Minibinder against a Gammaproteobacteria thioesterase domain protein: design notes

The target is a thioesterase domain-containing protein from Gammaproteobacteria; the sequence used may be one domain of it. Thioesterases are enzymes that hydrolyse thioester bonds.

Target sequence: MSDADSTAMALAEADARFAEGFPALVGLRFLHWQEGRVELAVTIRPELLNLGGVIHGGVLATLMDVAGACAGTWCPYPGRIRKAVTLSMTTTFTGQCSAGEIRAVGIRRAGGSRIYNSTMEVFDADNHLLAIGEGTFRLRSGSESADGVAIVEG

The site is built mainly on a target helix near the N-terminus, which presents A4, D5, A8, M9, L11, A12, E13, D15, A16, R17 and A19. Around it lie the loop residues E20 and G21, the helical A24 and L25, F30 on a strand, and the loop residues M1, P78, G79 and E153. Much of this surface is small and apolar, with acidic side chains spaced along it and few basic ones.

The binder is a 90-residue minibinder made of helices.

Starting design: MSEEAREIIDEELDEYIQSETFQEYFDNASEANRPYVAALAKLAVAKRIKNRLQAAYVRTGDHDYEKLAEEMSQVVRQARAEVRELLESR

Predicted starting complex, target first:
């Protein structure tokens, strides 16, 4: 299986997997995913704004949470996934935005076979920084393997 | 169909299927794997549309949203079955 096939299937699998629950409520999509790095996007809708009319900090934190975790769960194999849980994360809000597409970048920085650390940043469409942080994540049982685990049959 | 329902469907199609990102990775996939990628994309979009229409039904009580969400549930089931079949044939 070529690298292009691996990337295409991993992105499609991730988007299908994240098309439900809280990530789908926020409107989260994958722009790019490779070992150690992920890019996510959300298009701002009115229901994502806080009372002051700018993107809710919780939405930015959600993007960072998913980006930080996915930076360490790269799994290019069809029908297989790697899962992680967030142990902790920090978030510093550095900018405001009320419309357009925002983009989150997660990068795995350190760690071993079970626990890893990522940095996460969120930008507006003009590449102004909206939030920055770091997090610590733990791979769930079976996800320590790069091959991941089979997606539960439906 | 109401303007809100049409807006939901159009937004999800535009943000995913019409996106430069999707078109890039779909075009880079091998001919053998493009059906699998397409089935996953259909599943992703159908799930998003269904969930947003269900939320609109809960909020408004308008049965048009319930009917449309039910139609999307059928699309979700079809796409999920297609993904499973293509995966098993690999």
């Amino acid at each position: 299986m070529s690298d292009a096939d691996s990337t295409a299937m991993a992105l499609a699998e991730a988007d299908a997997r994240f098309a439900e629950g809280f990530p789908a409520l926020v409107g989260l999509r994958f722009l790019h995913w490779q070992e150690g790095r992920v890019e996510l996007a959300v298009t701002i809708r009115p229901e994502l704004l806080n009372l002051g009319g700018v993107i809710h900090g919780g939405v930015l934190a959600t993007l960072m949470d998913v980006a930080g975790a996915c930076a360490g769960t790269w799994c290019p194999y069809p029908g297989r996934i790697r899962k992680a849980v967030t142990l902790s994360m920090t978030t510093t809000f550095t900018g405001q935005c009320s419309a357009g597409e925002i983009r989150a970048v997660g990068i795995r920085r350190a760690g071993g076979s079970r626990i890893y650390n990522s940095t996460m940043e969120v930008f507006d469409a003009d590449n102004h920084l909206l939030a920055i942080g770091e997090g610590t994540f733990r791979l769930r049982s079976g996800s320590e393997s790069a091959d991941g685990v089979a997606i539960v049959e439906g | 169909m109401s303007e809100e329902a049409r807006e939901i469907i159009d937004e999800e199609l535009d943000e995913y299927i019409q996106s430069e990102t999707f078109q890039e990775y779909f075009d880079n996939a091998s001919e053998a794997n493009r059906p699998y990628v397409a089935a996953l994309a259909k599943l992703a979009v159908a799930k998003r549309i269904k969930n947003r229409l269900q939320a609109a039904y809960v909020r408004t009580g308008d049965h048009d949203y319930e009917k449309l969400a039910e139609e999307m549930s059928q699309v979700v089931r079809q796409a999920r079955a297609e993904v499973r079949e293509l995966l098993e044939s690999r």

Binder helix 3 supplies most of the starting contacts. Its Y36, V37, L40, L43 and A44 lie along the target helix from M9 to A16, while K47, R48 and N51 reach the end near A19 and E20. Binder helix 2 adds Y25 against target A8, L11 and A12, the loop residue S30 hydrogen-bonds to target D5, and L87 and R90 at the binder's C-terminus touch target P78. No experiment stands behind these notes: the structures and the binding effects are all computational predictions. In each round, substitutions are made in the parent sequence, meaning the best design so far, and the result is compared with it.

The first round combines T21R, R48K and N51Q. In the starting design, T21 on binder helix 2 touches target L31. On helix 3, R48 lies against target A19 and its side chain hydrogen-bonds to the backbone of L28, while the N51 side chain hydrogen-bonds to the backbone of A19. The triple variant is predicted to bind better and becomes the parent sequence. R21 now forms a salt bridge with target D15, although it also sits near the like-charged R29. K48 keeps A19 but loses the L28 bond, and the longer Q51 reaches E20 and G21, with a hydrogen bond to the G21 backbone. The new salt bridge is a plausible contributor, but the three substitutions are not separated.

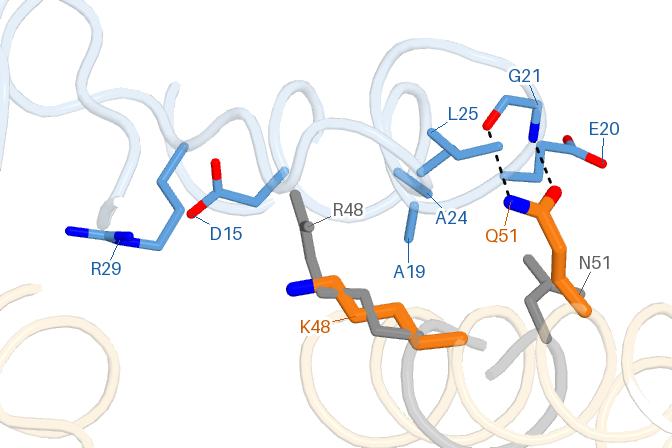
Close-up of N51Q and R48K, with the old side chains in gray, the new ones in orange and target residues including A19, E20, G21 and A24 in blue. Only one of the repeated predictions is pictured each time, with dashes for its possible hydrogen bonds; a bond that most other predictions lack is treated as absent in the text.

The next round joins L40F and Q51R, both on binder helix 3. L40 sits against target A12, E13 and A16; Q51 holds E20 and G21 as just described. Computed binding goes down sharply, and the parent sequence stays. F40 keeps A12 and E13 but no longer meets A16, and R51 swings to A24, giving up the G21 hydrogen bond. Loss of that polar contact may matter, though the pair cannot be split.

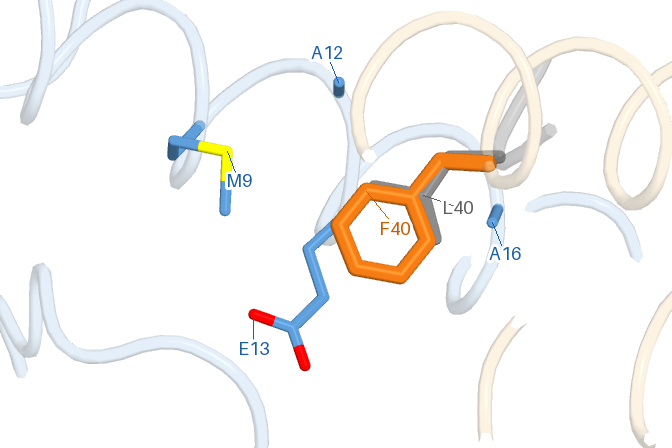
Close-up of L40F beside target residues M9, A12, E13 and A16.

R84F is tested alone. R84, on binder helix 4, has no steady contact with the target in the parent sequence. Computed binding is essentially unchanged, and the substitution is not carried forward. F84 does gain a contact with target E153, but an aromatic ring has no charge to offer an acidic residue, which may be why the extra contact brings so little.

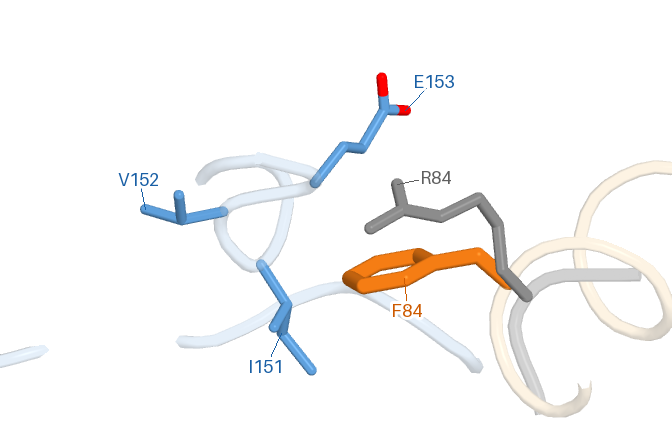
Close-up of R84F beside target residues I151, V152 and E153.

Three substitutions come together next: K48H, L87F and R90H. K48 lies against target A19, L87 against P78 and G79, and R90, in the C-terminal loop, against P78. The variant is predicted to bind far worse, so the parent sequence is kept. H48 still meets A19 and adds A24, and F87 still covers P78 and G79, but H90 has no steady target contact and binder V37 loses M9. These modest losses do not fully explain so large a drop.

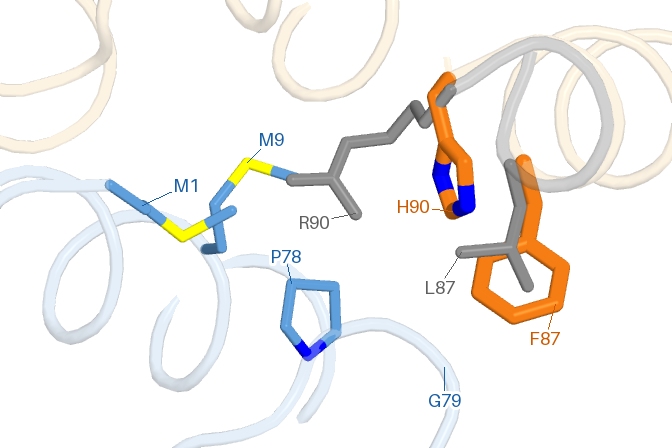
Close-up of L87F and R90H beside target residues M1, M9, P78 and G79.

In the following round E15A is paired with N28F. E15, on binder helix 1, has only a marginal contact with target R29, and N28, on helix 2, grazes A4, D5 and A8. Computed binding falls by a large margin and the parent sequence stands. The model no longer places the binder with confidence, so there are no new contacts to interpret. A bulky ring at 28 may be hard to fit where the old side chain only skims the target, but E15A could equally be involved.

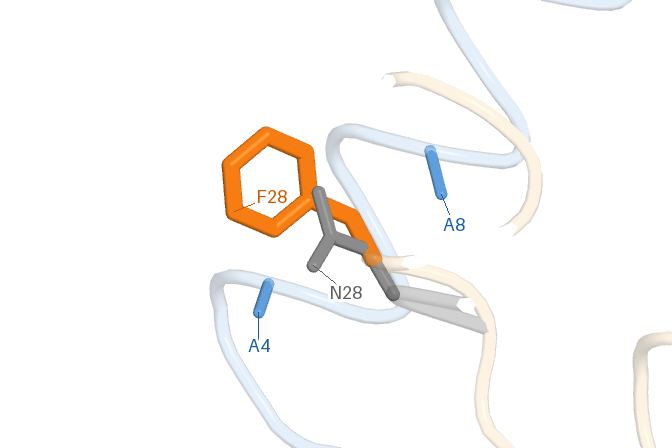
Close-up of N28F, with the variant laid onto the earlier design's pose, beside target residues A4 and A8.

R21K, N28D and Y36V make up the next round. R21 carries the salt bridge to target D15, N28 is at its marginal spot near A4, D5 and A8, and Y36 on binder helix 3 touches M9 and E13 and hydrogen-bonds to E13. This variant is predicted to bind far worse and is dropped. Again there is no reliable pose. Valine cannot make the side-chain hydrogen bond that tyrosine makes to E13, and D28 brings a negative charge near target D5; either could contribute, and the round does not say which.

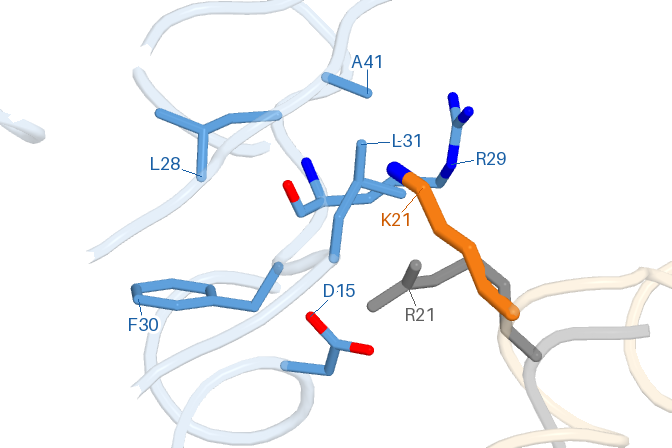
Close-up of R21K, with the variant laid onto the earlier design's pose, beside target residues including D15, R29, F30 and L31.

K47Q is a single substitution on binder helix 3. K47 rests against target A19 and E20, forms a salt bridge with E20, and its side chain hydrogen-bonds to the backbone of A16. Computed binding goes down by a wide margin, and the parent sequence is unchanged. Q47 keeps the A16 hydrogen bond and the A19 contact but loses E20 altogether, and binder V37 also loses M9. The likely reason is charge: glutamine is polar but neutral, so it cannot replace the salt bridge.

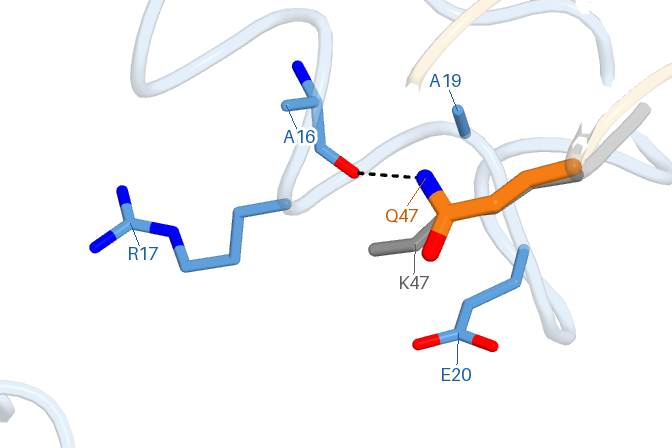
Close-up of K47Q beside target residues A16, R17, A19 and E20.

Position 47 returns as K47F, together with Y36V. The lysine has the contacts just listed, and Y36 again contributes its contacts with target M9 and E13. The pair is predicted to bind much worse than the parent sequence, which remains in place. F47 still lies against A19 and E20, but the salt bridge and the A16 hydrogen bond are gone; V36 keeps only M9. Contacts from V37 to M9, Q51 to G21 and L87 to G79 also disappear. Loss of polar and charged partners fits the result, without dividing it between the two positions.

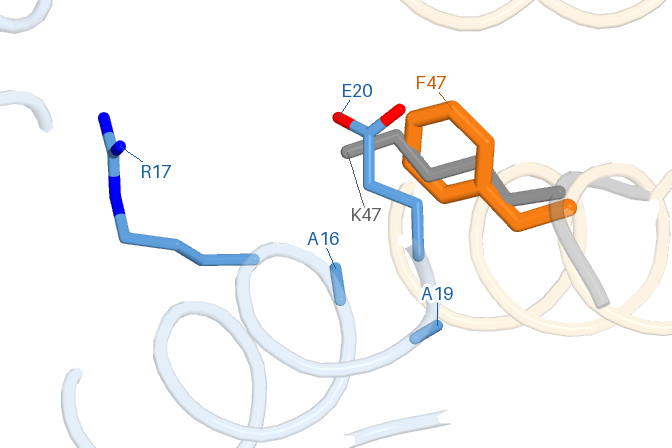
Close-up of K47F beside target residues A16, R17, A19 and E20.

Next come L40V and K47M. L40 covers target A12, E13 and A16, and K47 has its salt bridge to E20 and hydrogen bond to the A16 backbone. Computed binding drops heavily, so neither substitution is kept. V40, a smaller side chain, loses A16. M47 retains the contacts with A19 and E20 but neither polar interaction. A long, flexible but uncharged side chain appears to be a poor stand-in for lysine, though L40V may share the blame.

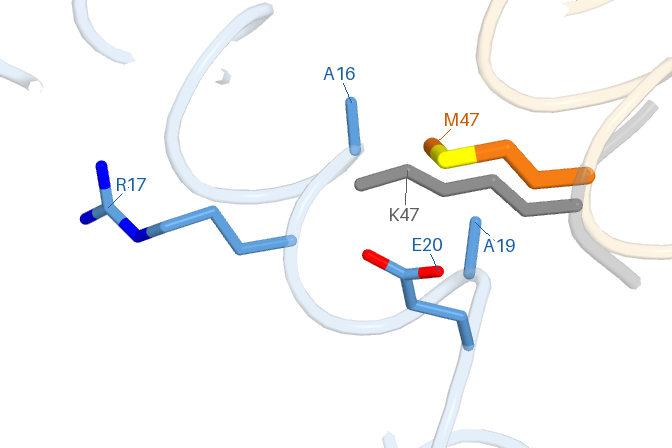
Close-up of K47M beside target residues A16, R17, A19 and E20.

R90P is tried by itself in the binder's C-terminal loop, where R90 lies against target P78. The variant is predicted to bind worse, and the parent sequence holds. P90 makes no steady target contact, and binder V37 loses M9 as well. The shorter proline side chain probably cannot cover P78 as arginine does.

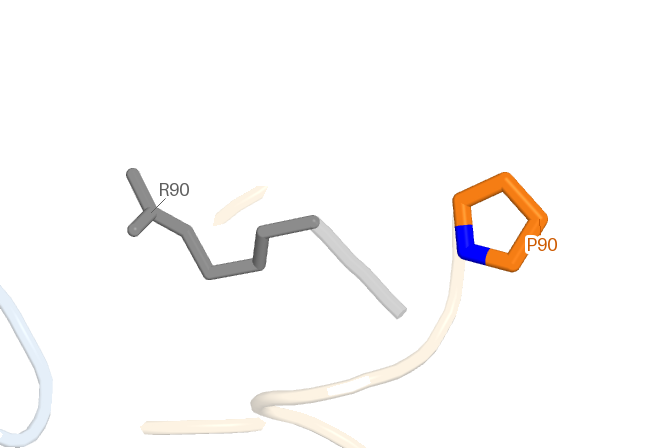
Close-up of R90P, with the old binder laid onto the new pose and no target residue close enough to be drawn.

The next variant carries R21E, N28E and A44G. R21 is salt-bridged to target D15, N28 has its marginal contacts, and A44 on binder helix 3 sits against A16. Computed binding falls steeply and the parent sequence stays. No dependable pose comes back. E21 would put a negative charge where arginine meets D15, a likely source of repulsion, but the other two substitutions may also contribute.

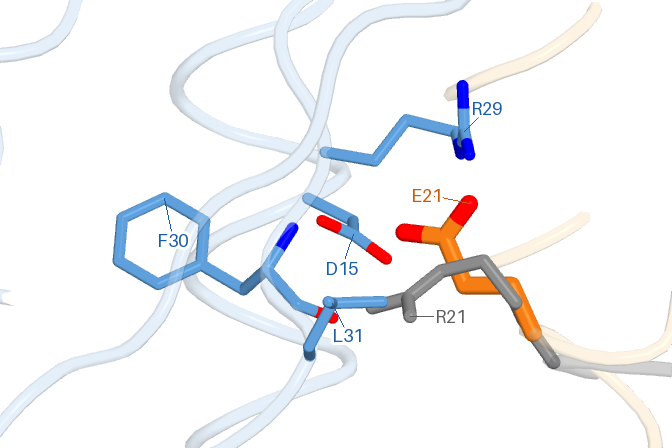
Close-up of R21E, with the variant laid onto the earlier design's pose, beside target residues D15, R29, F30 and L31.

K47E, alone, reverses the charge of the lysine that pairs with target E20 and bonds to the A16 backbone. It is predicted to bind far worse and is not adopted. The model finds no trustworthy placement for it. Glutamate facing E20 sets like charges against each other, which is the simplest explanation.

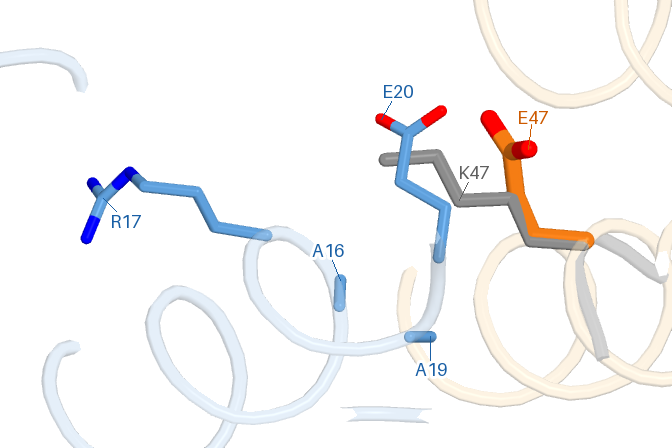
Close-up of K47E, with the variant laid onto the earlier design's pose, beside target residues A16, R17, A19 and E20.

A29S, L43Y and Q51L are then combined. A29, in a binder loop, has marginal contact with target D5 and A8; L43 has marginal contact with A16; Q51 sits against E20 and G21 and hydrogen-bonds to the G21 backbone. Computed binding goes down, and the parent sequence is retained. S29 and Y43 touch the target no more than before. L51 turns to A24 and L25, and V37 loses M9. An apolar leucine cannot replace the hydrogen bond at G21, a reasonable but unisolated cause.

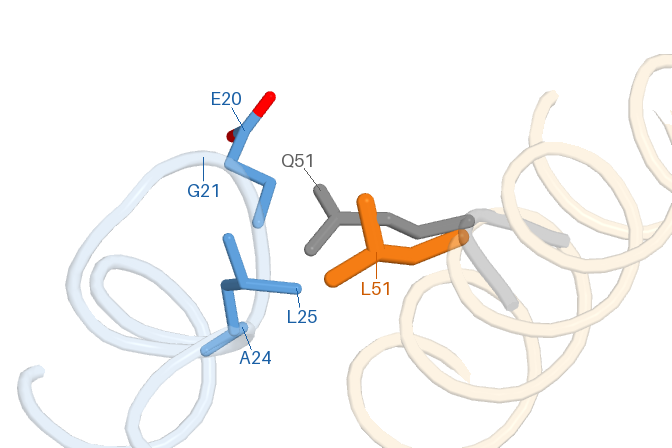
Close-up of Q51L beside target residues E20, G21, A24 and L25.

A44T is a single substitution in the middle of binder helix 3, where A44 touches only target A16. The variant is predicted to bind better and becomes the new parent sequence. T44 reaches D15 and A19, and its side chain hydrogen-bonds to the A16 backbone. Binder Y16 regains its contact and hydrogen bond with D15, while V37 loses A12 and L40 loses A16. A slightly larger, polar side chain seems to suit this spot.

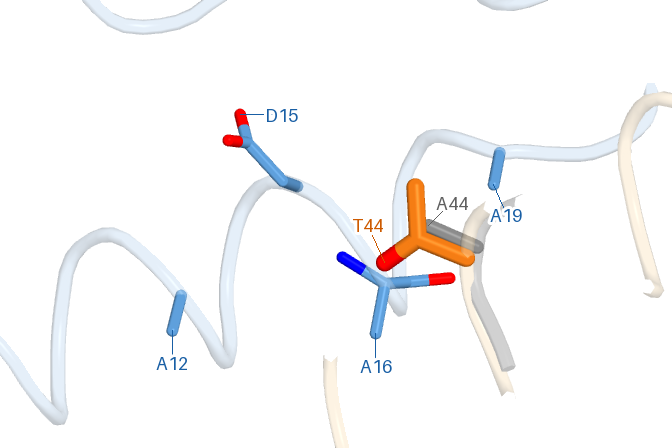
Close-up of A44T beside target residues A12, D15, A16 and A19.

R80K follows, on binder helix 4, where R80 contacts target E153 and forms a salt bridge with it. Computed binding barely moves, and the parent sequence is kept. K80 has only a marginal contact with E153. Both side chains are positive, and the weaker contact costs little here, so this edge of the interface seems to carry little of the predicted binding.

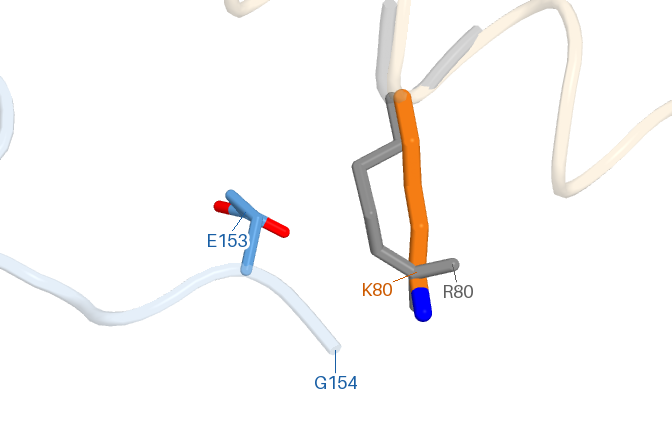
Close-up of R80K beside target residues E153 and G154.

T44I then revisits the middle of helix 3, where T44 touches target D15 and A19 and hydrogen-bonds to the A16 backbone. This substitution is predicted to bind worse, and T44 stays. I44 lies against D15 and A16 without the hydrogen bond; Y16 loses D15, and Y25 loses its bond to the F30 backbone. Isoleucine is similar in shape to threonine but has no hydroxyl, so the lost polar contact is the likely reason.

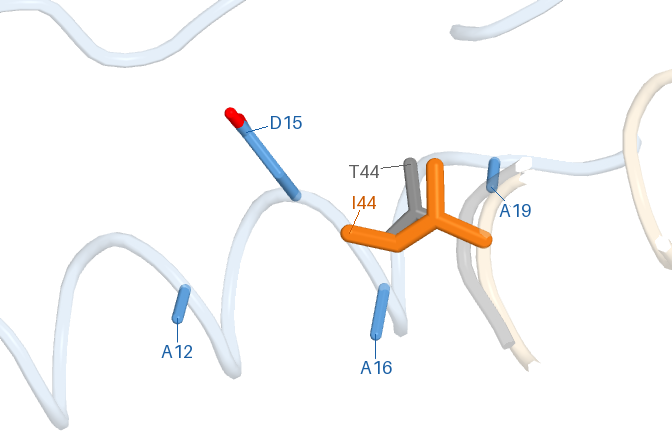
Close-up of T44I beside target residues A12, D15, A16 and A19.

R21E appears again, now with L87I. R21 pairs with target D15, and L87 on binder helix 4 covers P78 and G79. Computed binding collapses relative to the parent sequence, which is retained. The pose is once more unreliable. Repulsion between E21 and D15 is a fair inference, but the effect of L87I is not separated from it.

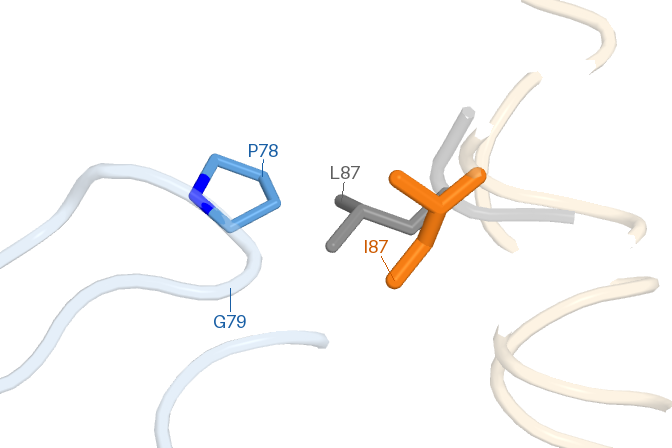
Close-up of L87I, with the variant laid onto the earlier design's pose, beside target residues P78 and G79.

Y25L is combined with A55I. Y25, on binder helix 2, touches target L11, A12 and D15 and hydrogen-bonds to D15 and to the F30 backbone; A55, near the end of helix 3, has no steady target contact. The pair is predicted to bind better and is carried forward. L25 gives up both hydrogen bonds and settles against A8, L11 and A12, while I55 just reaches L25 of the target. V37 regains A12, and Y16 loses D15 again. Leucine matches this apolar patch well, which may outweigh the lost bonds, but the share due to A55I is unknown.

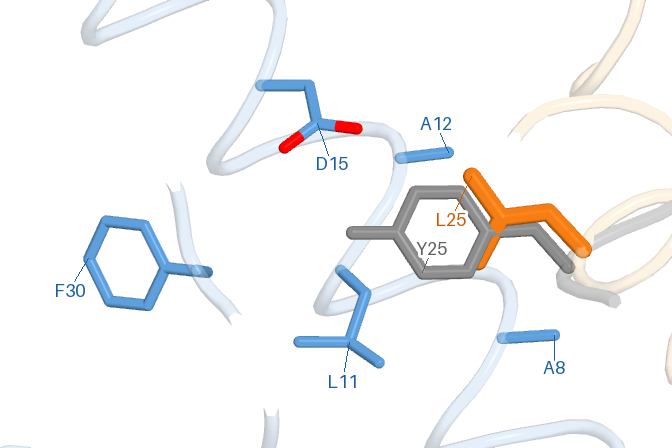
Close-up of Y25L beside target residues A8, L11, A12, D15 and F30.

That variant is the overall best. It differs from the starting design by T21R, Y25L, A44T, R48K, N51Q and A55I, is predicted to bind far better, and has a confidently modelled interface.

Final design: MSEEAREIIDEELDEYIQSERFQELFDNASEANRPYVAALAKLTVAKKIKQRLQIAYVRTGDHDYEKLAEEMSQVVRQARAEVRELLESR

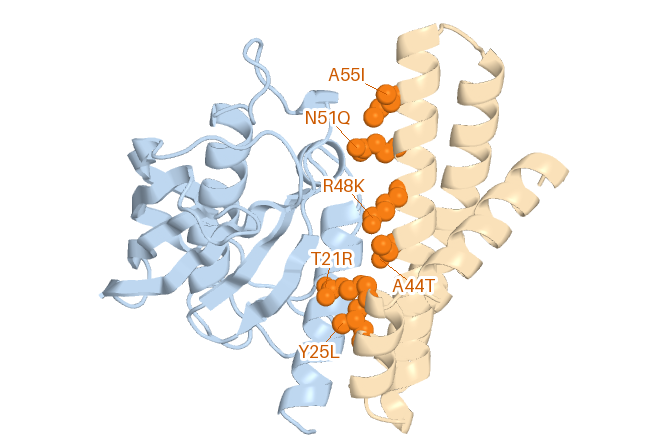
The whole final complex, with the target in pale blue, the binder in pale orange and the side chains that differ from the start shown as orange spheres.

What this target wants, as far as the predictions go, is a binder helix that lies along its N-terminal helix and pairs apolar contacts with well-placed positive charge. The clearest case is binder position 47, which favors lysine: it reaches both target E20 and the A16 backbone. Neutral glutamine and acidic glutamate each fail there alone, and phenylalanine and methionine fail in combinations. Position 44 favors a small side chain that can hydrogen-bond; threonine is predicted to beat both alanine and isoleucine in single substitutions.

Other preferences are less certain because substitutions came together. Position 21 favors arginine opposite target D15, and variants with lysine or glutamate there do badly. Position 51 favors glutamine, which bonds to the G21 backbone; arginine and leucine lose that bond in weaker variants. Leucine at 25 suits the patch of A8, L11 and A12, and leucine at 40 and tyrosine at 36 are best left alone. At the edge, R90 is worth keeping against P78, whereas positions 80 and 84 near E153 tolerate change. The main things to avoid are negative charge facing D15 or E20, and apolar replacements that give up hydrogen bonds on helix 3. Y25L is a reminder that losing a hydrogen bond can be acceptable where the surrounding target surface is apolar.